Researcher: The target is a DUF3572 family protein from Rhodobacterales, and the binder is a nanobody, numbered straight along its chain.

Target sequence: MSYTQESAEVIALQALGWLAGDEELLPVFQGSSGASEADLRAGASDAVFLASVLDFIMMDDAWVVRCCDHLKIEYASLMMARQCLPGGAQVNWT

Starting nanobody: EVQLQASGGGFVQPGGSLRLSCAASGSTSSGNFMGWFRQAPGKEREFVSAITTDSFLLSYYADSVKGRFTISRDNSKNTVYLQMNSLRAEDTATYYCAPGRGGVSTSDYDYWGQGTQVTVSS

This is the structural model for those sequences.
């Protein structure tokens, strides 16, 4: 699957939509990032913010699995989308 | 069984406006988004816009409609709207709505209902 920054932003927006509907994880993301509801809305069109959403989800393999199963995408898709967003080439996965 | 009803289509001159509505009847169990797609005769169904339907509002658009179309929702009525401004002949199509997980592909959305015809011509 090949990605442009535009298609990667859509994948990240889908992930944000999943996160925004998860009553348990959304507060965790907001608490760790400091993002308000206004920040989330403004961030939906901000590639840097969208990249941070993917970074949050990828902190935990179980979250990646839950998100990707919900979105019906391959588990590697979040990392592939992340690489097409600002700072993606500099991200080290371990 | 889910039934989605898209409505509000019609005949309009170039430069005109229309507002489409999508109301769900029955159970809608999939996804956090409602998406609008359109299909012109002889073409594949293409993405137009999508909006979240749960507690937090997010929306996005295909490049071809950005700045001209606005998607919105009224969760108390389980209804999503598409305000279409500055209409052009190339916007002529049957418009469909469907719930889904978000994205720009028809495979991201389920439960396609009947569409509503939008015709832009002088």
């Amino acid at each position: 699957m090949s990605y442009t920054q535009e298609s990667a932003e859509v994948i990240a927006l889908q992930a944000l939509g999943w996160l925004a509907g998860d009553e348990e994880l959304l507060p965790v993301f907001q608490g760790s990032s400091g993002a308000s509801e206004a920040d989330l809305r403004a961030g939906a069109s901000d590639a840097v913010f969208l990249a941070s959403v993917l970074d949050f989800i990828m902190m935990d393999d179980a979250w990646v699995v839950r998100c990707c199963d919900h979105l019906k995408i391959e588990y590697a898709s979040l990392m592939m989308a992340r690489q097409c967003l600002p700072g993606g080439a500099q991200v080290n996965w371990t | 069984e889910v039934q989605l009803q898209a409505s509000g289509g019609g005949f309009v001159q170039p430069g005109g406006s229309l507002r489409l509505s999508c109301a769900a009847s029955g159970s809608t169990s999939s996804g956090n988004f409602m998406g609008w797609f359109r299909q012109a005769p002889g073409k594949e169904r293409e993405f137009v816009s999508a909006i979240t339907t749960d507690s937090f509002l997010l929306s996005y658009y295909a490049d071809s409609v950005k700045g001209r179309f606005t998607i919105s929702r009224d969760n108390s009525k389980n209804t999503v709207y598409l305000q279409m401004n500055s209409l052009r002949a190339e916007d002529t199509a049957t418009y469909y709505c469907a719930p889904g997980r978000g994205g720009v592909s028809t495979s991201d959305y389920d439960y396609w209902g009947q569409g509503t015809q939008v015709t832009v011509s002088s």

Modeller: Both the structures and the verdicts on binding here are computed from predicted models; nothing has been measured at the bench.

Researcher: The first mutant pairs F56W with L58Q, both in CDR2. What do the old residues do?

Modeller: Phe56 packs against the target's Ala20, Glu37, Leu40 and Arg41, and Leu58 against its Leu16. With both mutations, predicted binding is reduced, and the starting design remains the working design. The model finds no placement it trusts, so the new contacts can't be read. Polar Gln58 may suit a greasy neighbour like Leu16 poorly, but the pair can't be separated.

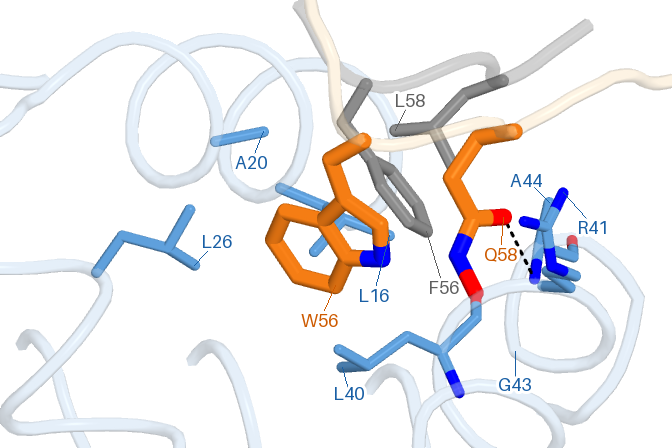
Close-up of F56W and L58Q, with the old side chains gray, the new ones orange and target residues including Leu16, Ala20, Leu40 and Arg41 blue. Throughout, dashed lines are the polar contacts of just the one model drawn; the text counts only contacts that most of the models share.

Researcher: Next, L57F in CDR2 together with G102V in CDR3.

Modeller: Leu57 only grazes the target's Arg41, while Gly102 makes a hydrogen bond to target Gln14 through its backbone. Reduced predicted binding is the result, so neither mutation is kept. Again the pose is too uncertain to interpret. Valine's added bulk may crowd the spot where glycine sits, though L57F could equally be at fault.

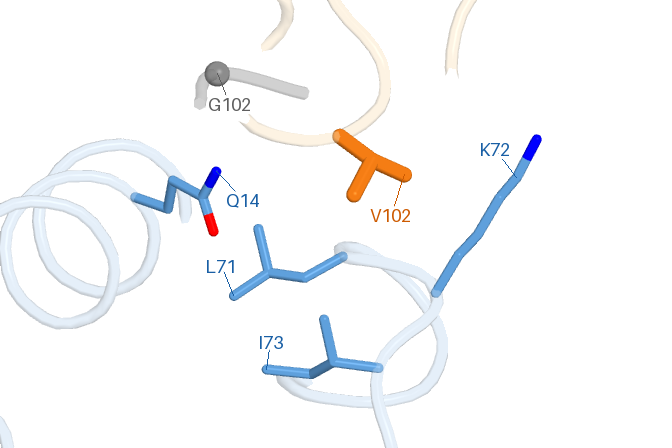
Close-up of G102V, laid onto the earlier design's pose, near the target's Gln14, Leu71, Lys72 and Ile73.

Researcher: Now F56L alone. It trades an aromatic ring for a smaller, aliphatic side chain at the position that packs on Ala20, Glu37, Leu40 and Arg41.

Modeller: Predicted binding is improved, and Leu56 enters the working design. It still packs on the target's Ala20, Glu37 and Leu40, adds Leu26, and its backbone hydrogen-bonds to Arg41. A smaller greasy side chain probably fits this patch more easily.

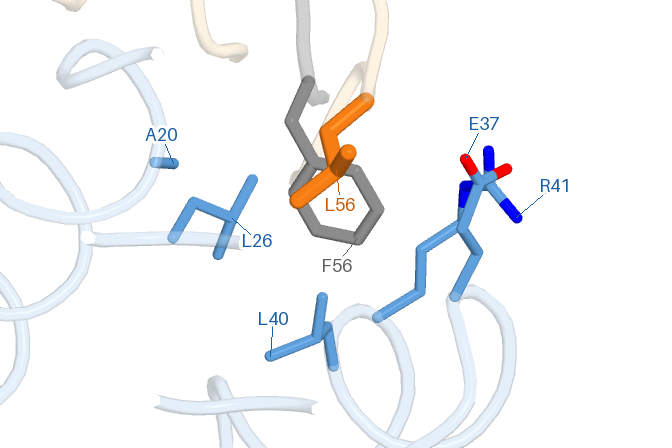
Close-up of F56L beside the target's Ala20, Leu26, Glu37, Leu40 and Arg41.

Researcher: The following mutant combines F33L in CDR1 with S105D in CDR3. Phe33 packs on the target's Leu13 and Gly17; Ser105 has no steady contact.

Modeller: Here predicted binding is greatly improved, and both mutations are carried forward. The binder shifts on the target: Leu33 now packs on Val10 and Gln14, and Asp105 lightly touches Ser7. Binder Thr52 gains contacts with Leu13 and Gln14, while Tyr60 loses Leu13. The gain may come from the new pose as a whole; the two mutations aren't tested apart.

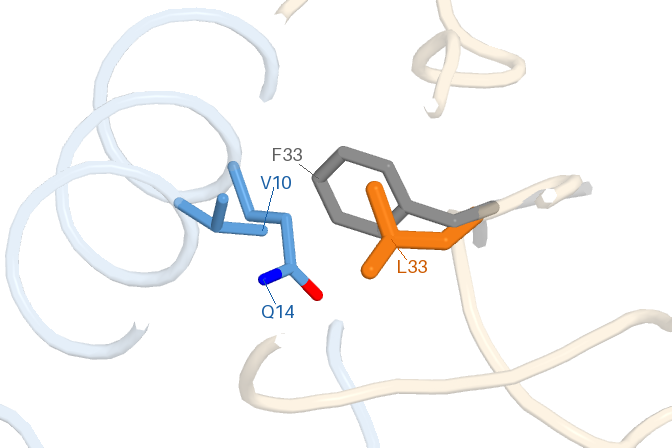
Close-up of F33L, with the old binder laid onto the new pose, near the target's Val10 and Gln14.

Researcher: What about G31D with G102T? Gly31 brushes the target's Leu71 and Lys72, and Gly102 still has its backbone hydrogen bond to Gln14.

Modeller: The pair leaves predicted binding greatly reduced, and the working design stands. Asp31 finds no steady partner, even with positively charged Lys72 nearby. Thr102 packs on Ile11 and Ile73 and keeps a hydrogen bond to Gln14, while binder Arg101 loses its packing on Ile73. These contacts don't explain so large a drop.

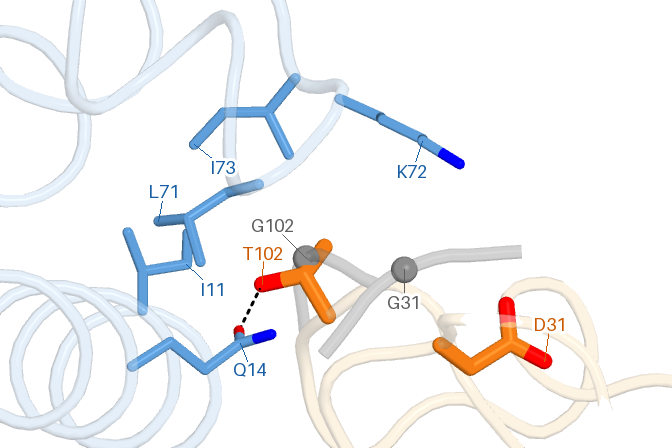
Close-up of G102T and G31D near the target's Ile11, Gln14, Leu71, Lys72 and Ile73.

Researcher: Then L33F and L56F together, restoring both original aromatics while keeping Asp105. In the working design, Leu33 packs on Val10 and Gln14, and Leu56 packs on Ala20 and hydrogen-bonds to Arg41 through its backbone.

Modeller: That leaves predicted binding greatly reduced, so both leucines stay. The pose shifts again. Phe33 packs on the target's Gly17, and Phe56 spreads over Ala20, Leu26, Glu37, Leu40 and Arg41, but Thr52 loses Leu13 and Gln14. More contact at position 56 evidently doesn't make up for the rest.

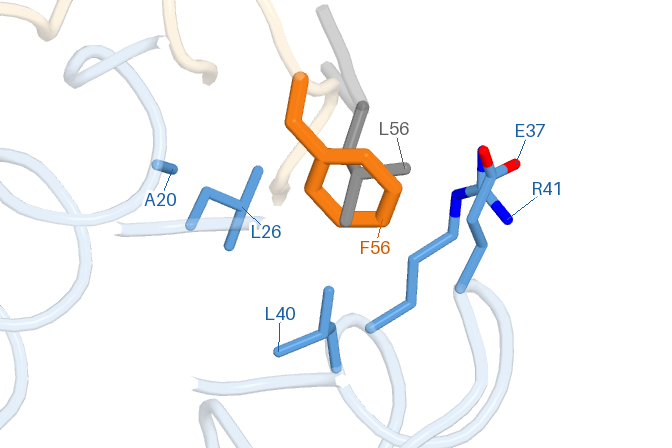
Close-up of L56F, with the old binder laid onto the new pose, near the target's Ala20, Leu26, Glu37, Leu40 and Arg41.

Researcher: D105Y is a single mutation, swapping a small charged side chain that lightly touches Ser7 for a large aromatic one.

Modeller: Predicted binding is reduced, and Asp105 is retained. Tyr105 makes only glancing contact with the target's Ser2, Thr4 and Ser7. Meanwhile binder Val104 loses Val10, and Arg101 loses Ile73. The bulkier ring may disturb its neighbours without finding a firm hold of its own.

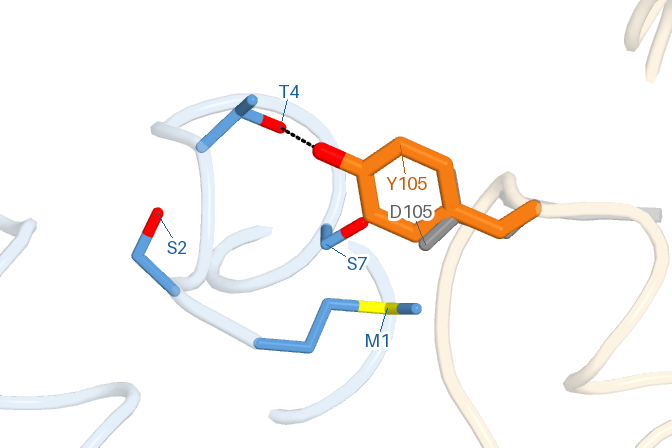
Close-up of D105Y near the target's Met1, Ser2, Thr4 and Ser7.

Researcher: Consider L56F with V104S. Val104 packs on the target's Glu6, Ser7 and Val10, with a backbone hydrogen bond to Ser7.

Modeller: Predicted binding is essentially unchanged, so the working design isn't replaced. Phe56 packs on Ala20, Glu37, Leu40 and Arg41. Ser104 gives up Val10 but hydrogen-bonds to Glu6 and Ser7, keeping the backbone bond too. Serine's polarity plausibly offsets the lost greasy contact, though Phe56 may contribute as well.

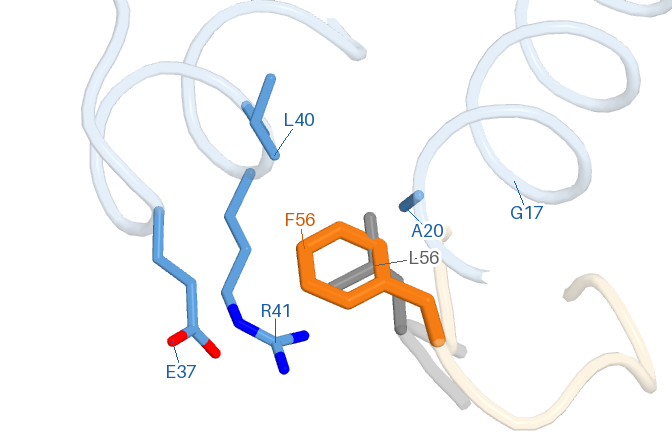
Close-up of L56F near the target's Gly17, Ala20, Glu37, Leu40 and Arg41.

Researcher: L33M keeps position 33 greasy but makes it longer. Does it hold on to Val10 and Gln14?

Modeller: It does, yet predicted binding is reduced and Leu33 stays. Binder Asn32 even gains a hydrogen bond to Gln14, while Arg101 loses its packing on Ile73. With Met33 touching the same residues as leucine, the contacts offer no clear reason.

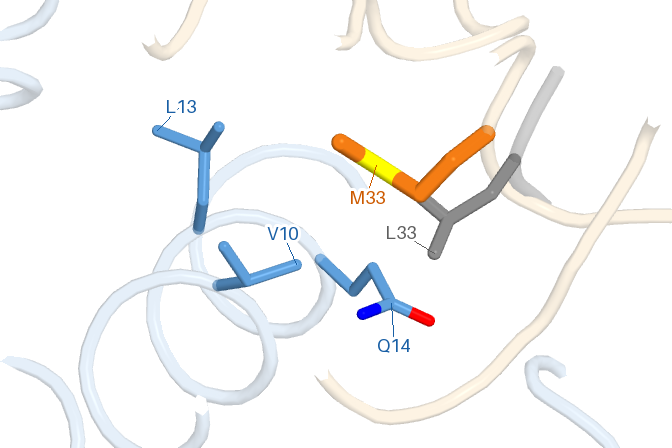
Close-up of L33M near the target's Val10, Leu13 and Gln14.

Researcher: The next mutant has N32T and G103L. Asn32 hydrogen-bonds to the target's His70 and packs on Leu71; Gly103 lightly touches Ser7, Val10 and Ile11.

Modeller: Predicted binding drops sharply: it is greatly reduced, and neither mutation is adopted. Thr32 hydrogen-bonds to Gln14 and packs on His70 and Leu71, and Leu103 packs on Tyr3 and Ile11. Elsewhere, Thr52 loses Gln14 and Arg101 loses Ile73. Leucine's bulk in place of glycine may be costly, but the pairing hides which mutation matters.

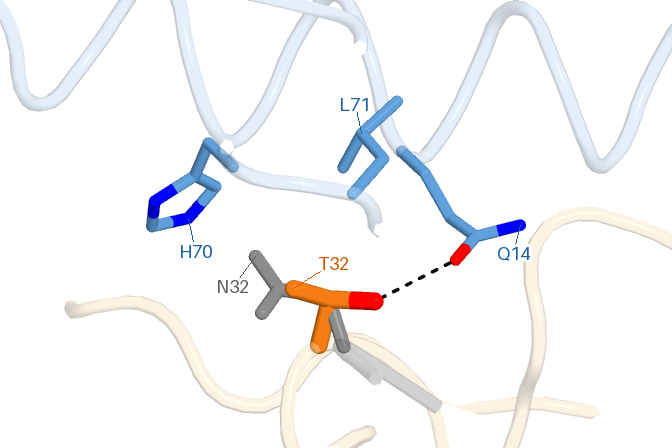
Close-up of N32T near the target's Gln14, His70 and Leu71.

Researcher: And D54Y with G102S? Asp54 packs on the target's Gly17, and Gly102 keeps its backbone bond to Gln14.

Modeller: This mutant also has greatly reduced predicted binding, so Asp54 and Gly102 remain. Tyr54 reaches Gly17, Trp18 and His70, but Ser102 makes only passing contact with Ile11, Gln14 and Ile73. Arg101 takes up a backbone bond to Gln14, yet loses Ile73. The larger contact at position 54 doesn't rescue the pair.

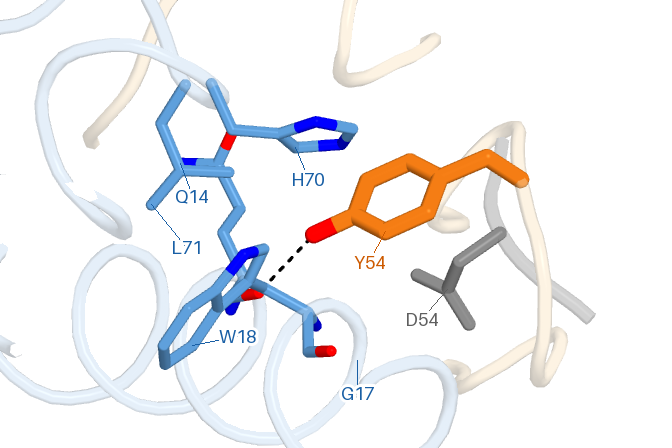
Close-up of D54Y near the target's Gln14, Gly17, Trp18, His70 and Leu71.

Researcher: S29E and L56D put two negative charges on the binder. Ser29 barely reaches the target's Lys72, and Leu56 sits on Ala20 with its backbone bonded to Arg41.

Modeller: Predicted binding is reduced, leaving the working design as it was. Glu29 comes no closer to Lys72 in any useful way, and Asp56 retains both the Ala20 packing and the Arg41 backbone bond. A charged side chain may be less at ease against Ala20 than a greasy one, though S29E could share the blame.

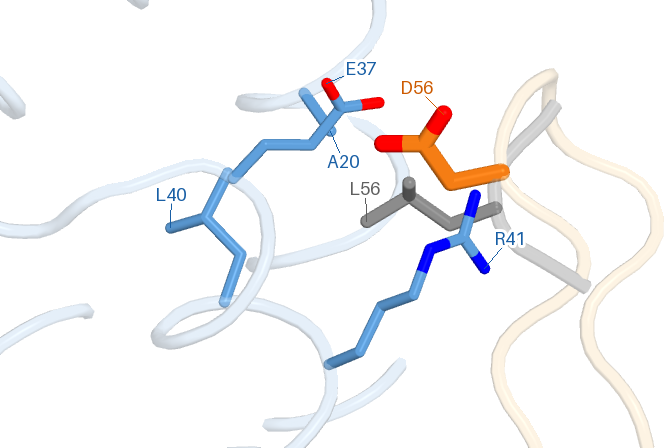
Close-up of L56D near the target's Ala20, Glu37, Leu40 and Arg41.

Researcher: L56I with G103V keeps position 56 aliphatic but branches it, and adds bulk at 103, where glycine lightly touches Ser7, Val10 and Ile11.

Modeller: For this pair, predicted binding is reduced, and the mutations are dropped. Ile56 packs on Ala20 and Leu40 but loses the backbone bond to Arg41. Val103 packs on Val10, while Leu33 gives up Val10 for Leu13. Valine may displace its neighbours, but the cause can't be assigned to either mutation.

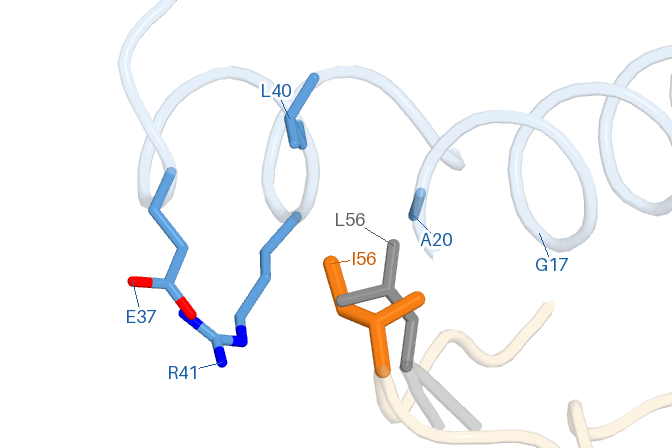
Close-up of L56I near the target's Gly17, Ala20, Glu37, Leu40 and Arg41.

Researcher: Now S29V and S30D, at two serines that each just graze Lys72.

Modeller: Asp30 forms a salt bridge with the target's Lys72, as opposite charges allow, and Val29 loses steady contact. Even so, predicted binding is unchanged, and the working design keeps both serines. Thr52 also loses Gln14, which may cancel some of the benefit.

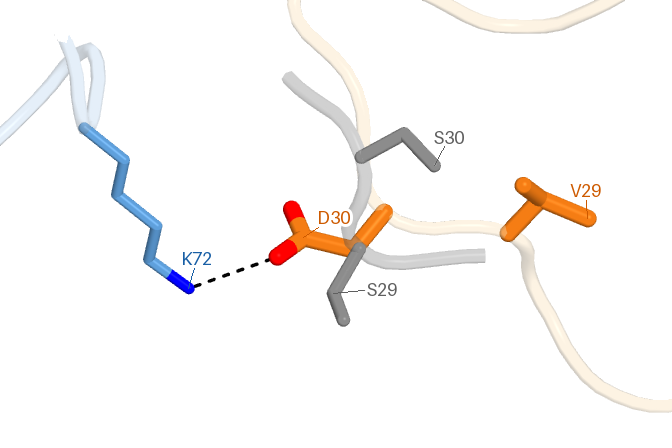
Close-up of S30D and S29V, with the old binder laid onto the new pose, near the target's Lys72.

Researcher: L33N returns to the position that packs on Val10 and Gln14, this time with a polar side chain.

Modeller: Predicted binding is greatly reduced, and Leu33 holds its place. The model gives no dependable pose, so there are no new contacts to compare. Asparagine is probably too polar to replace leucine beside Val10.

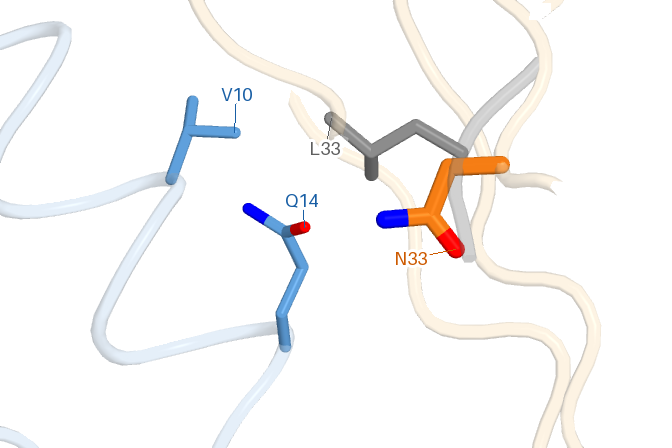
Close-up of L33N, laid onto the earlier design's pose, near the target's Val10 and Gln14.

Researcher: G31R and G102R place two positive charges where there were glycines. Gly31 brushes Leu71 and Lys72; Gly102 offers its backbone to Gln14.

Modeller: Predicted binding is improved, and both arginines join the working design. Arg102 forms a salt bridge with the target's Glu74, hydrogen-bonds to Tyr3, and packs on Tyr3, Ile11 and Ile73. Arg31 has no steady contact. The opposite charges of Arg102 and Glu74 likely help, but G31R isn't tested separately.

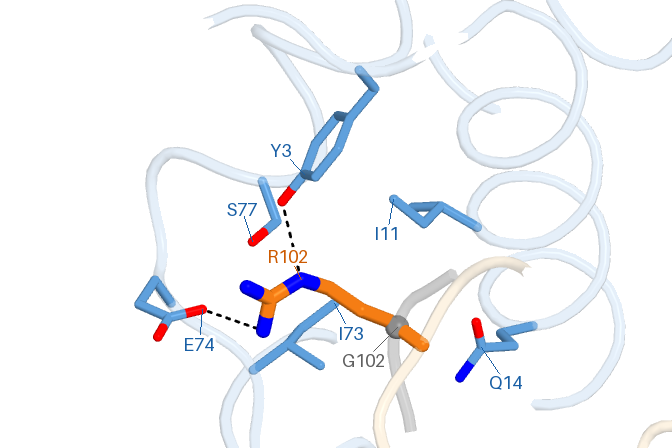
Close-up of G102R near the target's Tyr3, Ile11, Gln14, Ile73, Glu74 and Ser77.

Researcher: Which design comes out best overall, and how does it differ from the start?

Modeller: This latest one does, with greatly improved predicted binding relative to the start. It carries G31R, F33L, F56L, G102R and S105D.

Final design: EVQLQASGGGFVQPGGSLRLSCAASGSTSSRNLMGWFRQAPGKEREFVSAITTDSLLLSYYADSVKGRFTISRDNSKNTVYLQMNSLRAEDTATYYCAPGRRGVDTSDYDYWGQGTQVTVSS

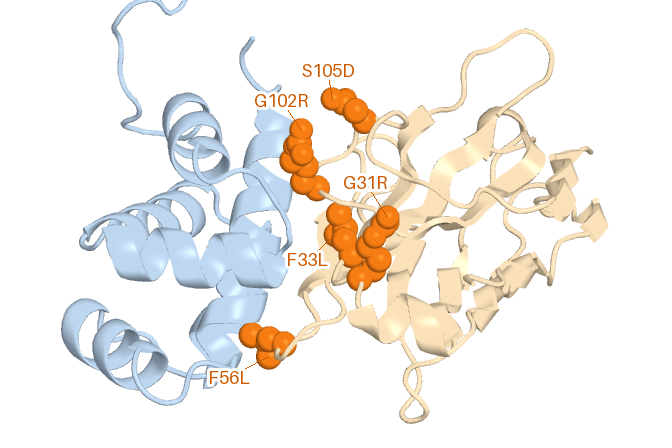
The whole final complex, with the target pale blue, the binder pale orange, and the side chains that differ from the start shown as orange spheres.

Researcher: So what does this target want from a binder?

Modeller: The predictions favor a greasy core edged with well-placed polar groups. Position 33 wants leucine against Val10 and Gln14: methionine and asparagine each fall short alone, and phenylalanine does so alongside L56F. Position 56 favors leucine on Ala20, Leu40 and Arg41, but only mildly, since phenylalanine paired with V104S comes out even. Leu58, on Leu13, Leu16 and Ala44, is best left greasy, though glutamine was tried only in a pair. Tyr60, never mutated, packs on Glu6, Glu9, Val10 and Leu13 and is worth keeping.

In CDR3, position 102 favors a long, positive side chain that reaches Glu74; valine, threonine and serine all appear in weaker pairs. Gly103 looks best left small, again on paired evidence. Val104 can apparently give way to serine, and Asp105 is preferred to tyrosine.

What to avoid is bulk or charge added merely to gain contacts. Tyr54 touches more of the target in a mutant predicted to bind far less well, and Asp30's salt bridge with Lys72 brings no predicted gain.